An isoleucine sits beside a tyrosine on a surface loop of the target, a flavodoxin-like domain-containing protein from Turicibacter, offering a branched, nonpolar side chain for a partner to fit around. The partner here is a helical minibinder of 66 residues. All structures and outcomes are computed rather than measured, with each effect judged by comparing predicted interfaces.

Target sequence: MSSTIVIYSSKHGTTELYANWIAKELKADLKEISEVKSYELIYYDTVIFGAPLYIGKLHQYNQMLNTMMLYPPKFFLIFAVGLKDPSEEYIQIIKKQNNIEDDEVFYFPGKLDYQHLTLLDKFLMRGLKAQIKKHQSLTDEEQRILNSFNHLVDETNRQFILPLIHYVQKNALL

Starting binder: GLSKKEMAIVERIMKAVNDGDNDTLYDLMTNKRVRAILFQYLIEAAENGGSEEAKELTVKLARAIF

Backbone model:
Amino acid sequence: MSSTIVIYSSKHGTTELYANWIAKELKADLKEISEVKSYELIYYDTVIFGAPLYIGKLHQYNQMLNTMMLYPPKFFLIFAVGLKDPSEEYIQIIKKQNNIEDDEVFYFPGKLDYQHLTLLDKFLMRGLKAQIKKHQSLTDEEQRILNSFNHLVDETNRQFILPLIHYVQKNALL
Amino acid sequence: GLSKKEMAIVERIMKAVNDGDNDTLYDLMTNKRVRAILFQYLIEAAENGGSEEAKELTVKLARAIF
């Protein structure tokens, strides 16, 4: 019986894919957040929550906190999925924007999961292209964002989960 | 064109983006009607040759959202 559960926000995207890879590697249970009942958490020492970012906010993070309220785990880990390059500076920004003080946060690059942004994607891409036409070179970040709008690049890679896996094996499974 | 009330919503989005106020921007952008108003604004600006404000807003939105 596993003492670890991976709970993910948003079906059919890179967050679910990373959650599946983590659960397989840790031999953990796996559930989408809407399927999790608060009383089920009494059986787990470690909860890993994964969510995509939208304007710096972790999707359904408040729902995850409410779900854990009665049976908080010994270890709570968070992974965020977004389009920016991984960096410790960005992880600190994510923590600040979500009021996360003490929990470990990991960041995995992926592709945009939100269908409601398709029309906005077209206009954001036109704006970036217009900026290039004004003889501005793109930063690497801007180029990756542009590529993601064109659906040319999927930055998803199983290797990005390894820091989280090693953290759990070192700290939570002792 | 956008009504006076609808332009007030676009101006709130612009302010939130320019101020780095992600809490306000998040609340605005999760509303389906607000997104439709913003998209209409951006479409009309693009069709009319593009205002500098609309282009700046577009780039800032891309960086804030993603």

At the start, binder residues Asn22, Leu25, Tyr26 and Met29 in helix 2 and Ile65 in helix 4 gather around that isoleucine, Ile55. The binder's Phe39, Ile43 and Thr58 rest on a target helix bearing Leu119, Leu120, Phe123 and Leu124. Each round modifies the current lead, the best design so far.

In round 1, with L42H/E52R/F66M introduced, predicted affinity falls. The variant has no reliable placement on the target, so only the old contacts can guide us. The binder's Phe66 lies against target Leu83, Leu112 and Leu117, while its Leu42 and Glu52 make little or no contact. Losing the ring is a plausible cause, though it is not tested alone.

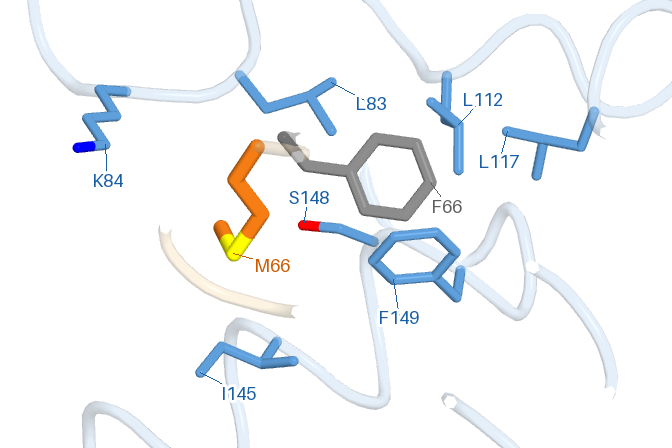
F66M near target Leu83, Leu112 and Leu117, with the old side chain gray, the new one orange and target residues blue. Dashes in these pictures mark polar contacts in a single prediction; the text follows the consensus of the predictions, so the two can differ.

In round 2, the V59P/R63E variant is predicted to perform worse than the current lead. Binder Val59 has no stable contact and Arg63 only grazes target Lys84, so contacts hardly explain why the docking becomes uncertain. Proline lacks the backbone hydrogen that a helix needs and may distort helix 4.

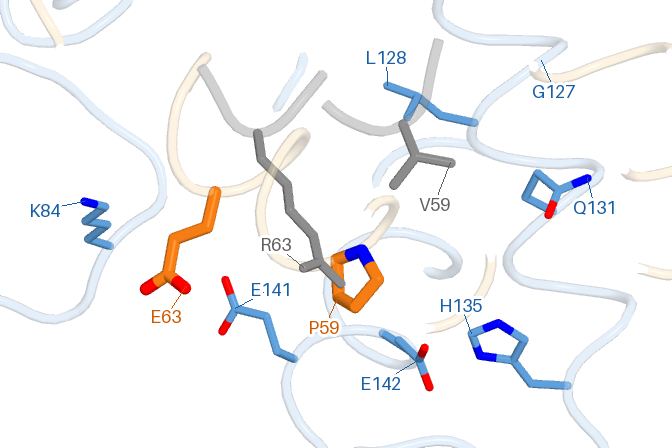
V59P/R63E with target Lys84, Leu128, Gln131 and Glu142.

Introducing F39M/I43F/F66H in round 3 decreases modelled affinity. No dependable arrangement emerges. All three binder positions originally meet hydrophobic target residues: Phe39 at Leu119 and Leu120, Ile43 at Phe123, and Phe66 at its leucine cluster. Altered shapes or the more polar histidine could be responsible, and the starting design remains the lead.

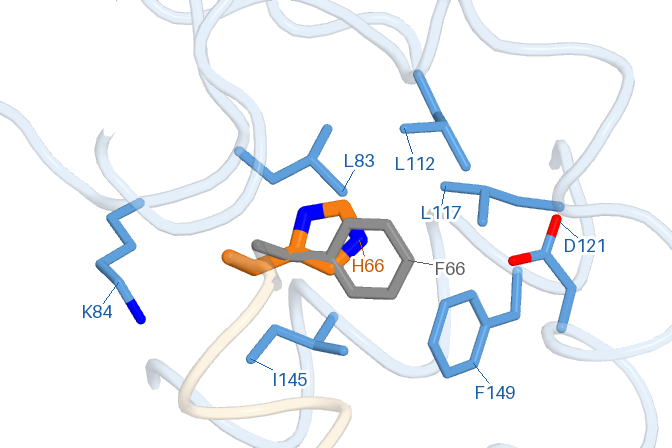
F66H, overlaid on the earlier pose, among target Leu83, Leu112 and Leu117.

With T24E/F39E introduced in round 4, predicted affinity rises sharply. Binder position 24 makes no lasting contact before or after, and Glu39 keeps target Leu119 but gives up Leu120. The binder also shifts: its Asn22 gains a hydrogen bond to the backbone of target Ile55, its Arg35 gains hydrogen bonds to target Tyr54 and Thr118, and its Ile65 loses a backbone bond to Ile55. The benefit may come from this new seating more than from either glutamate's own contacts. Both replacements are carried forward.

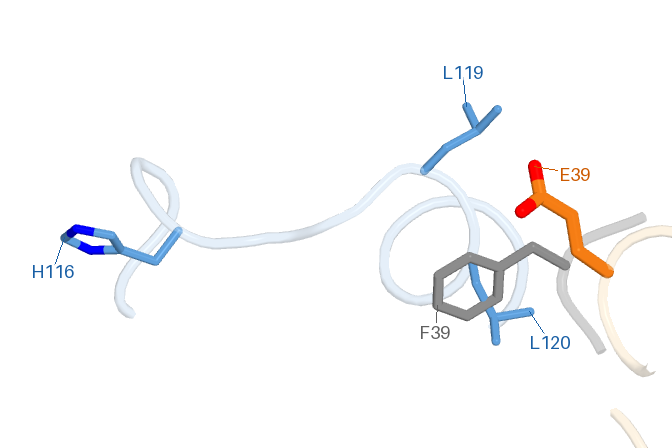
F39E beside target His116, Leu119 and Leu120.

In round 5, the D23S/E39Y/A62G variant is predicted to bind better than the current lead. Binder Tyr39 spreads across target Leu119, Leu120 and Phe123, where glutamate reached only Leu119. Binder Ser23 trades a salt bridge with target Lys57 for a hydrogen bond, and Gly62 surrenders most of alanine's packing against target Leu124 and Leu128. Elsewhere, binder Ile43 regains target Phe123, and the backbone of binder Phe66 bonds to target Arg144. An aromatic ring on a nonpolar patch is an appealing explanation, but its share cannot be separated. This variant becomes the current lead.

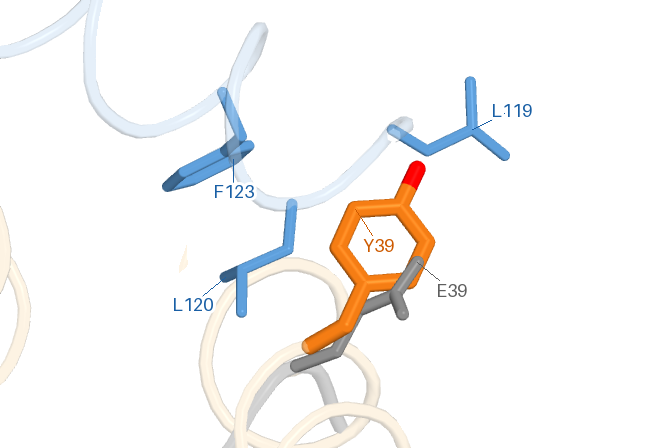
E39Y with target Leu119, Leu120 and Phe123.

Introducing Y26E/R35T/R63P in round 6 greatly decreases predicted affinity. The complex is left poorly defined. In the lead, binder Tyr26 lies against target Tyr54 and Lys57 and hydrogen-bonds to His59, while binder Arg35 and Arg63 form salt bridges with target Asp121 and Glu142, respectively. Removing the ring and both positive charges probably costs these interactions, and proline may also strain helix 4.

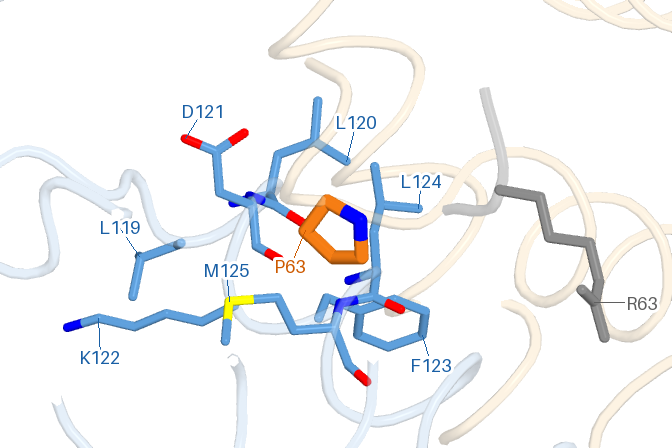
R63P, overlaid on the earlier pose, with target residues Leu119 through Met125.

With L25F/Y26F/R63S introduced in round 7, computed affinity falls steeply. The binder's position can no longer be trusted. Its Phe26 lacks the hydroxyl for bonding to target His59, its Ser63 cannot form a salt bridge with target Glu142, and its Phe25 may crowd target Ile55. Even a conservative-looking replacement can remove a bonding group.

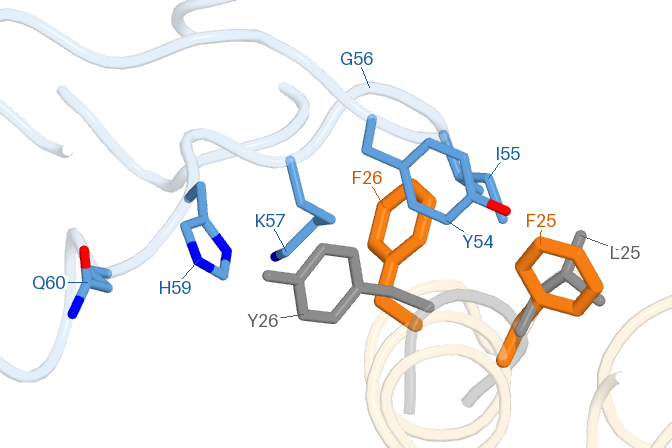
L25F/Y26F, overlaid on the earlier pose, near target Tyr54, Ile55, Lys57 and His59.

In round 8, the L25Y/M29W variant is predicted to perform far worse than the current lead. Both new rings touch target Ile55, and binder Trp29 exchanges target Tyr54 for Leu124. However, binder Asn22 loses its packing against Ile55, and binder Ile65 loses both Tyr54 and Ile55. The larger side chains appear to keep their own hold on the loop by displacing their neighbours.

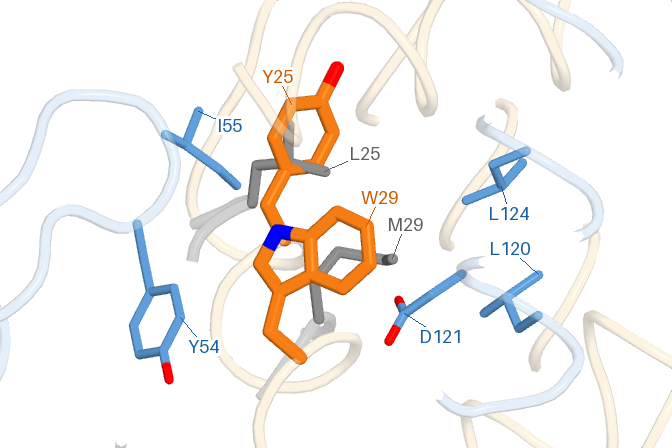
L25Y/M29W with target Tyr54, Ile55 and Leu124.

Introducing L25E/T58F/L61P in round 9 strongly reduces expected affinity. No convincing binding mode remains. The replacements put a charge where binder Leu25 meets target Ile55, a large ring where binder Thr58 fits against target Phe123, Leu124 and Gly127, and a helical proline where binder Leu61 meets Leu124. Any of these could spoil close nonpolar packing.

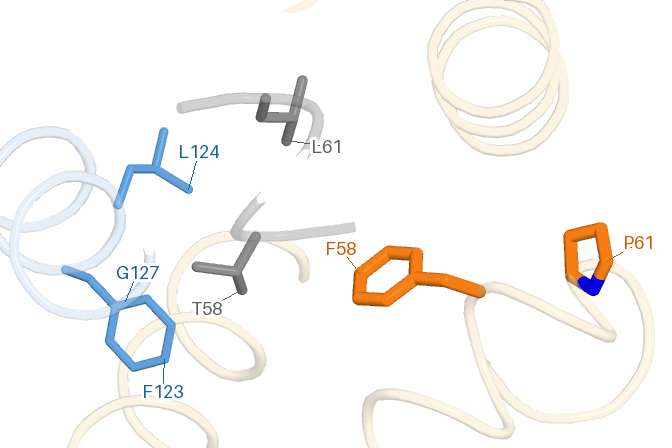
T58F/L61P, overlaid on the earlier pose, facing target Phe123, Leu124 and Gly127.

With Y26W/A46V/V59F introduced in round 10, modelled affinity drops a long way. The docking is too uncertain to read new contacts. Each replacement enlarges a binder residue that already touches the target: Tyr26 at the loop, Ala46 at target Phe123 and Val59 at target Gln131. Crowding is a reasonable guess, along with loss of the tyrosine hydroxyl.

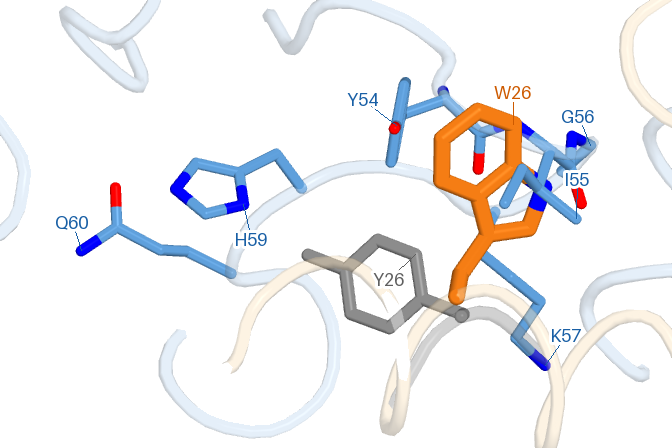
Y26W, overlaid on the earlier pose, beside target Tyr54, Lys57 and His59.

In round 11, the N22W/Y39W variant fares far worse than the current lead in the prediction. It finds no well-defined seat. Binder Asn22 uses its small amide to bond with target Gln97 and the Ile55 backbone, an arrangement tryptophan is unlikely to copy. Binder Trp39 may be too large for its patch, but the change at 22 could account for the loss by itself.

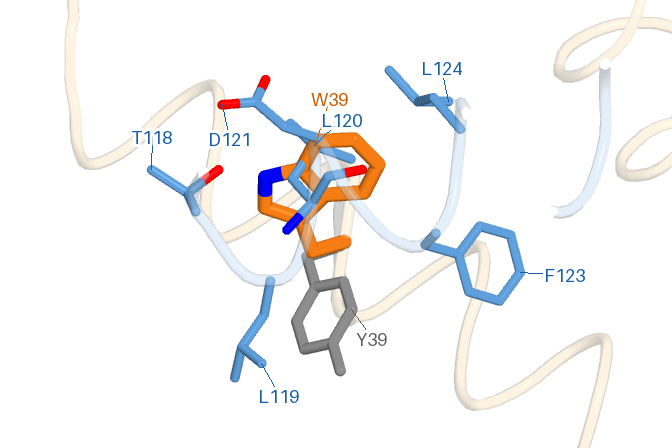
Y39W, overlaid on the earlier pose, near target Leu119, Leu120 and Phe123.

Introducing L38F/L42E/R63Y in round 12 greatly lowers predicted affinity. Binder Phe38 still meets target Leu120, and binder Glu42 still meets target Phe123, though now with a charge against the ring. Binder Tyr63 touches target Leu128 and Ile145 but replaces the Glu142 salt bridge with a hydrogen bond. The binder's Met29 also loses target Tyr54, and its Phe66 loses the bond to target Arg144. This suggests that staying in contact is not enough when the chemistry matches less well.

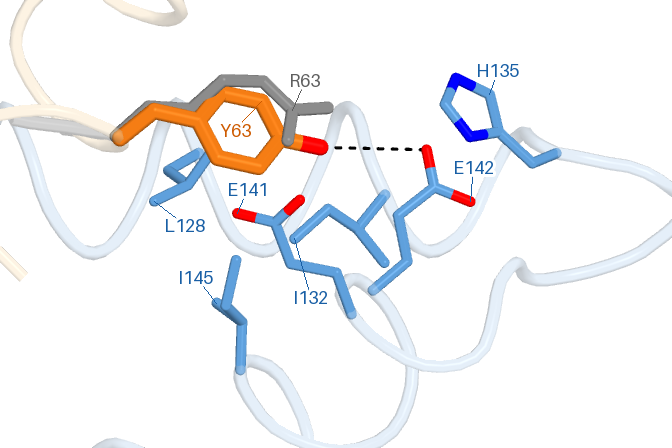
R63Y with target Leu128, Glu142 and Ile145.

With R63T/A64S/I65L introduced in round 13, computed affinity falls. Binder Leu65 keeps target Tyr54 and Ile55 and adds Asp121, Leu124 and Met125, and both it and binder Ser64 form backbone bonds with Ile55. Yet binder Thr63 loses the salt bridge to target Glu142 and only brushes Leu128, while binder Phe66 releases target Arg144. These losses seem to outweigh the added packing.

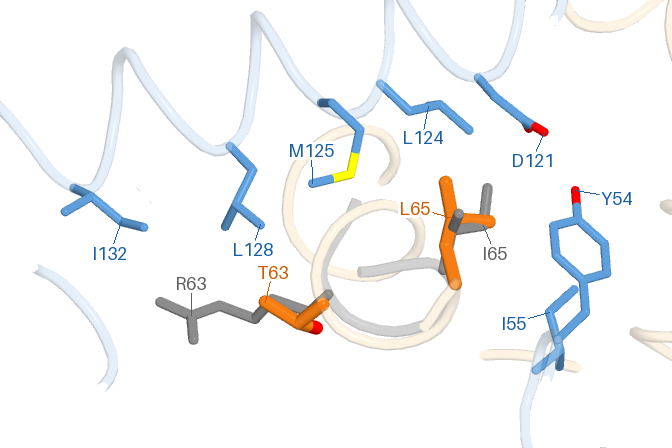
R63T/I65L among target Tyr54, Ile55, Leu124, Met125 and Leu128.

In round 14, the N22R/Y26R/V59T variant is expected to bind far more weakly than the current lead. Its orientation is unresolved. The arginines replace the binder's hydrogen-bonding partners for the target loop and bring positive charge near target Lys57, which may repel them. The effect of binder Thr59, where valine met target Gln131, is unclear.

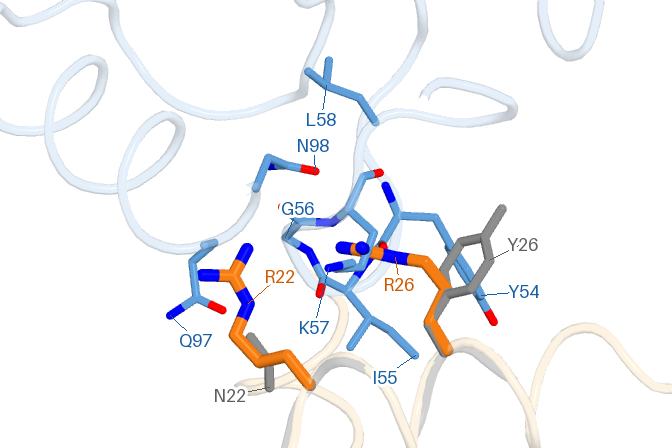
N22R/Y26R, overlaid on the earlier pose, near target Ile55, Lys57 and Gln97.

Introducing Y26V/A46G/R63P in round 15 markedly decreases modelled affinity. There is no trustworthy complex to inspect. The binder loses its ring against target Tyr54, a methyl group against target Phe123 and its charge opposite target Glu142. Glycine and proline may also destabilize their helices.

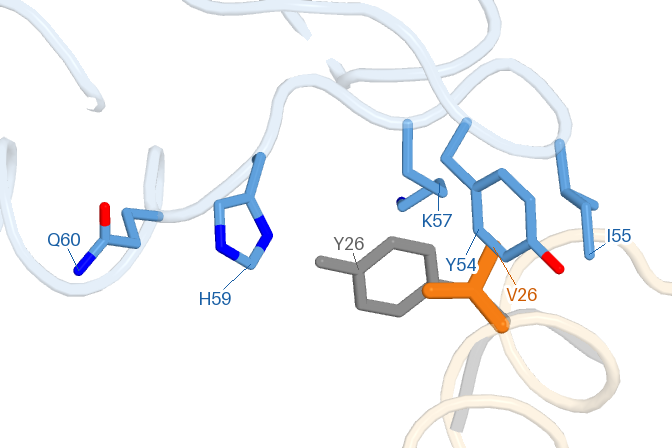
Y26V, overlaid on the earlier pose, with target Tyr54, Lys57 and His59.

With L25M/V59A/L61H introduced in round 16, predicted affinity falls heavily. Placement is again doubtful. The binder's leucines against target Ile55 and Leu124 give way to flexible methionine and polar histidine, and its Ala59 offers target Gln131 less surface. Several looser fits may add up.

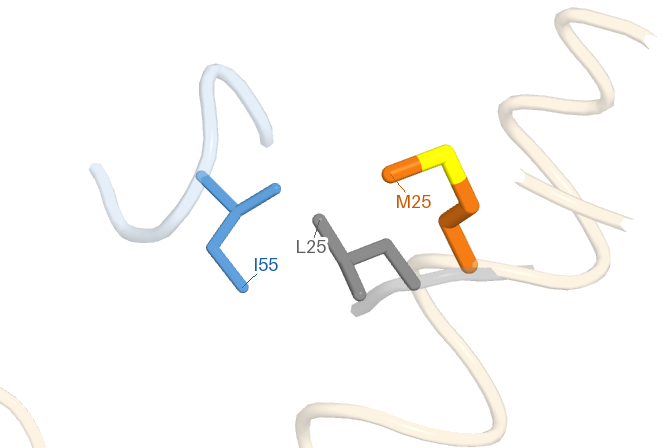
L25M, overlaid on the earlier pose, next to target Ile55.

The best design overall is the round 5 lead, which differs from the start by D23S/T24E/F39Y/A62G. Its interface is modelled with confidence, and it is predicted to bind far better than the starting binder.

Final binder: GLSKKEMAIVERIMKAVNDGDNSELYDLMTNKRVRAILYQYLIEAAENGGSEEAKELTVKLGRAIF

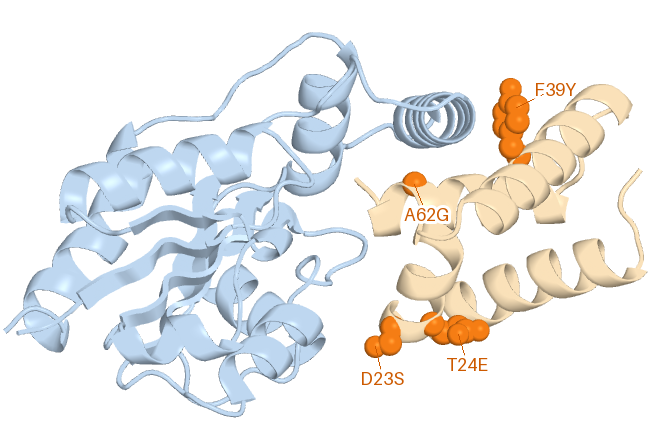
The whole final complex, with the target pale blue, the binder pale orange and the side chains that differ from the start as orange spheres.

The predictions favor a binder that holds both the target's Tyr54–Ile55 loop and its hydrophobic helix from Leu119 to Leu128. At the loop, the binder is best served by a small amide at 22, tyrosine at 26, and medium-sized nonpolar side chains at 25, 29 and 65. Along the helix, the favored binder has tyrosine at 39, leucines at 38, 42 and 61, isoleucine at 43, and compact residues at 46, 58 and 59. Its arginines at 35 and 63 pair with target Asp121 and Glu142, and its Phe66 lies among target Leu112, Met125 and Phe149.

Because the replacements come in groups, these individual preferences are inferences. Taken together, the predictions argue against prolines in helix 4, larger rings around target Ile55, and removal of the binder's Tyr26 or its paired arginines. Charge on nonpolar contacts also calls for caution, although Glu39 shows that it can be accommodated in a design whose seating shifts.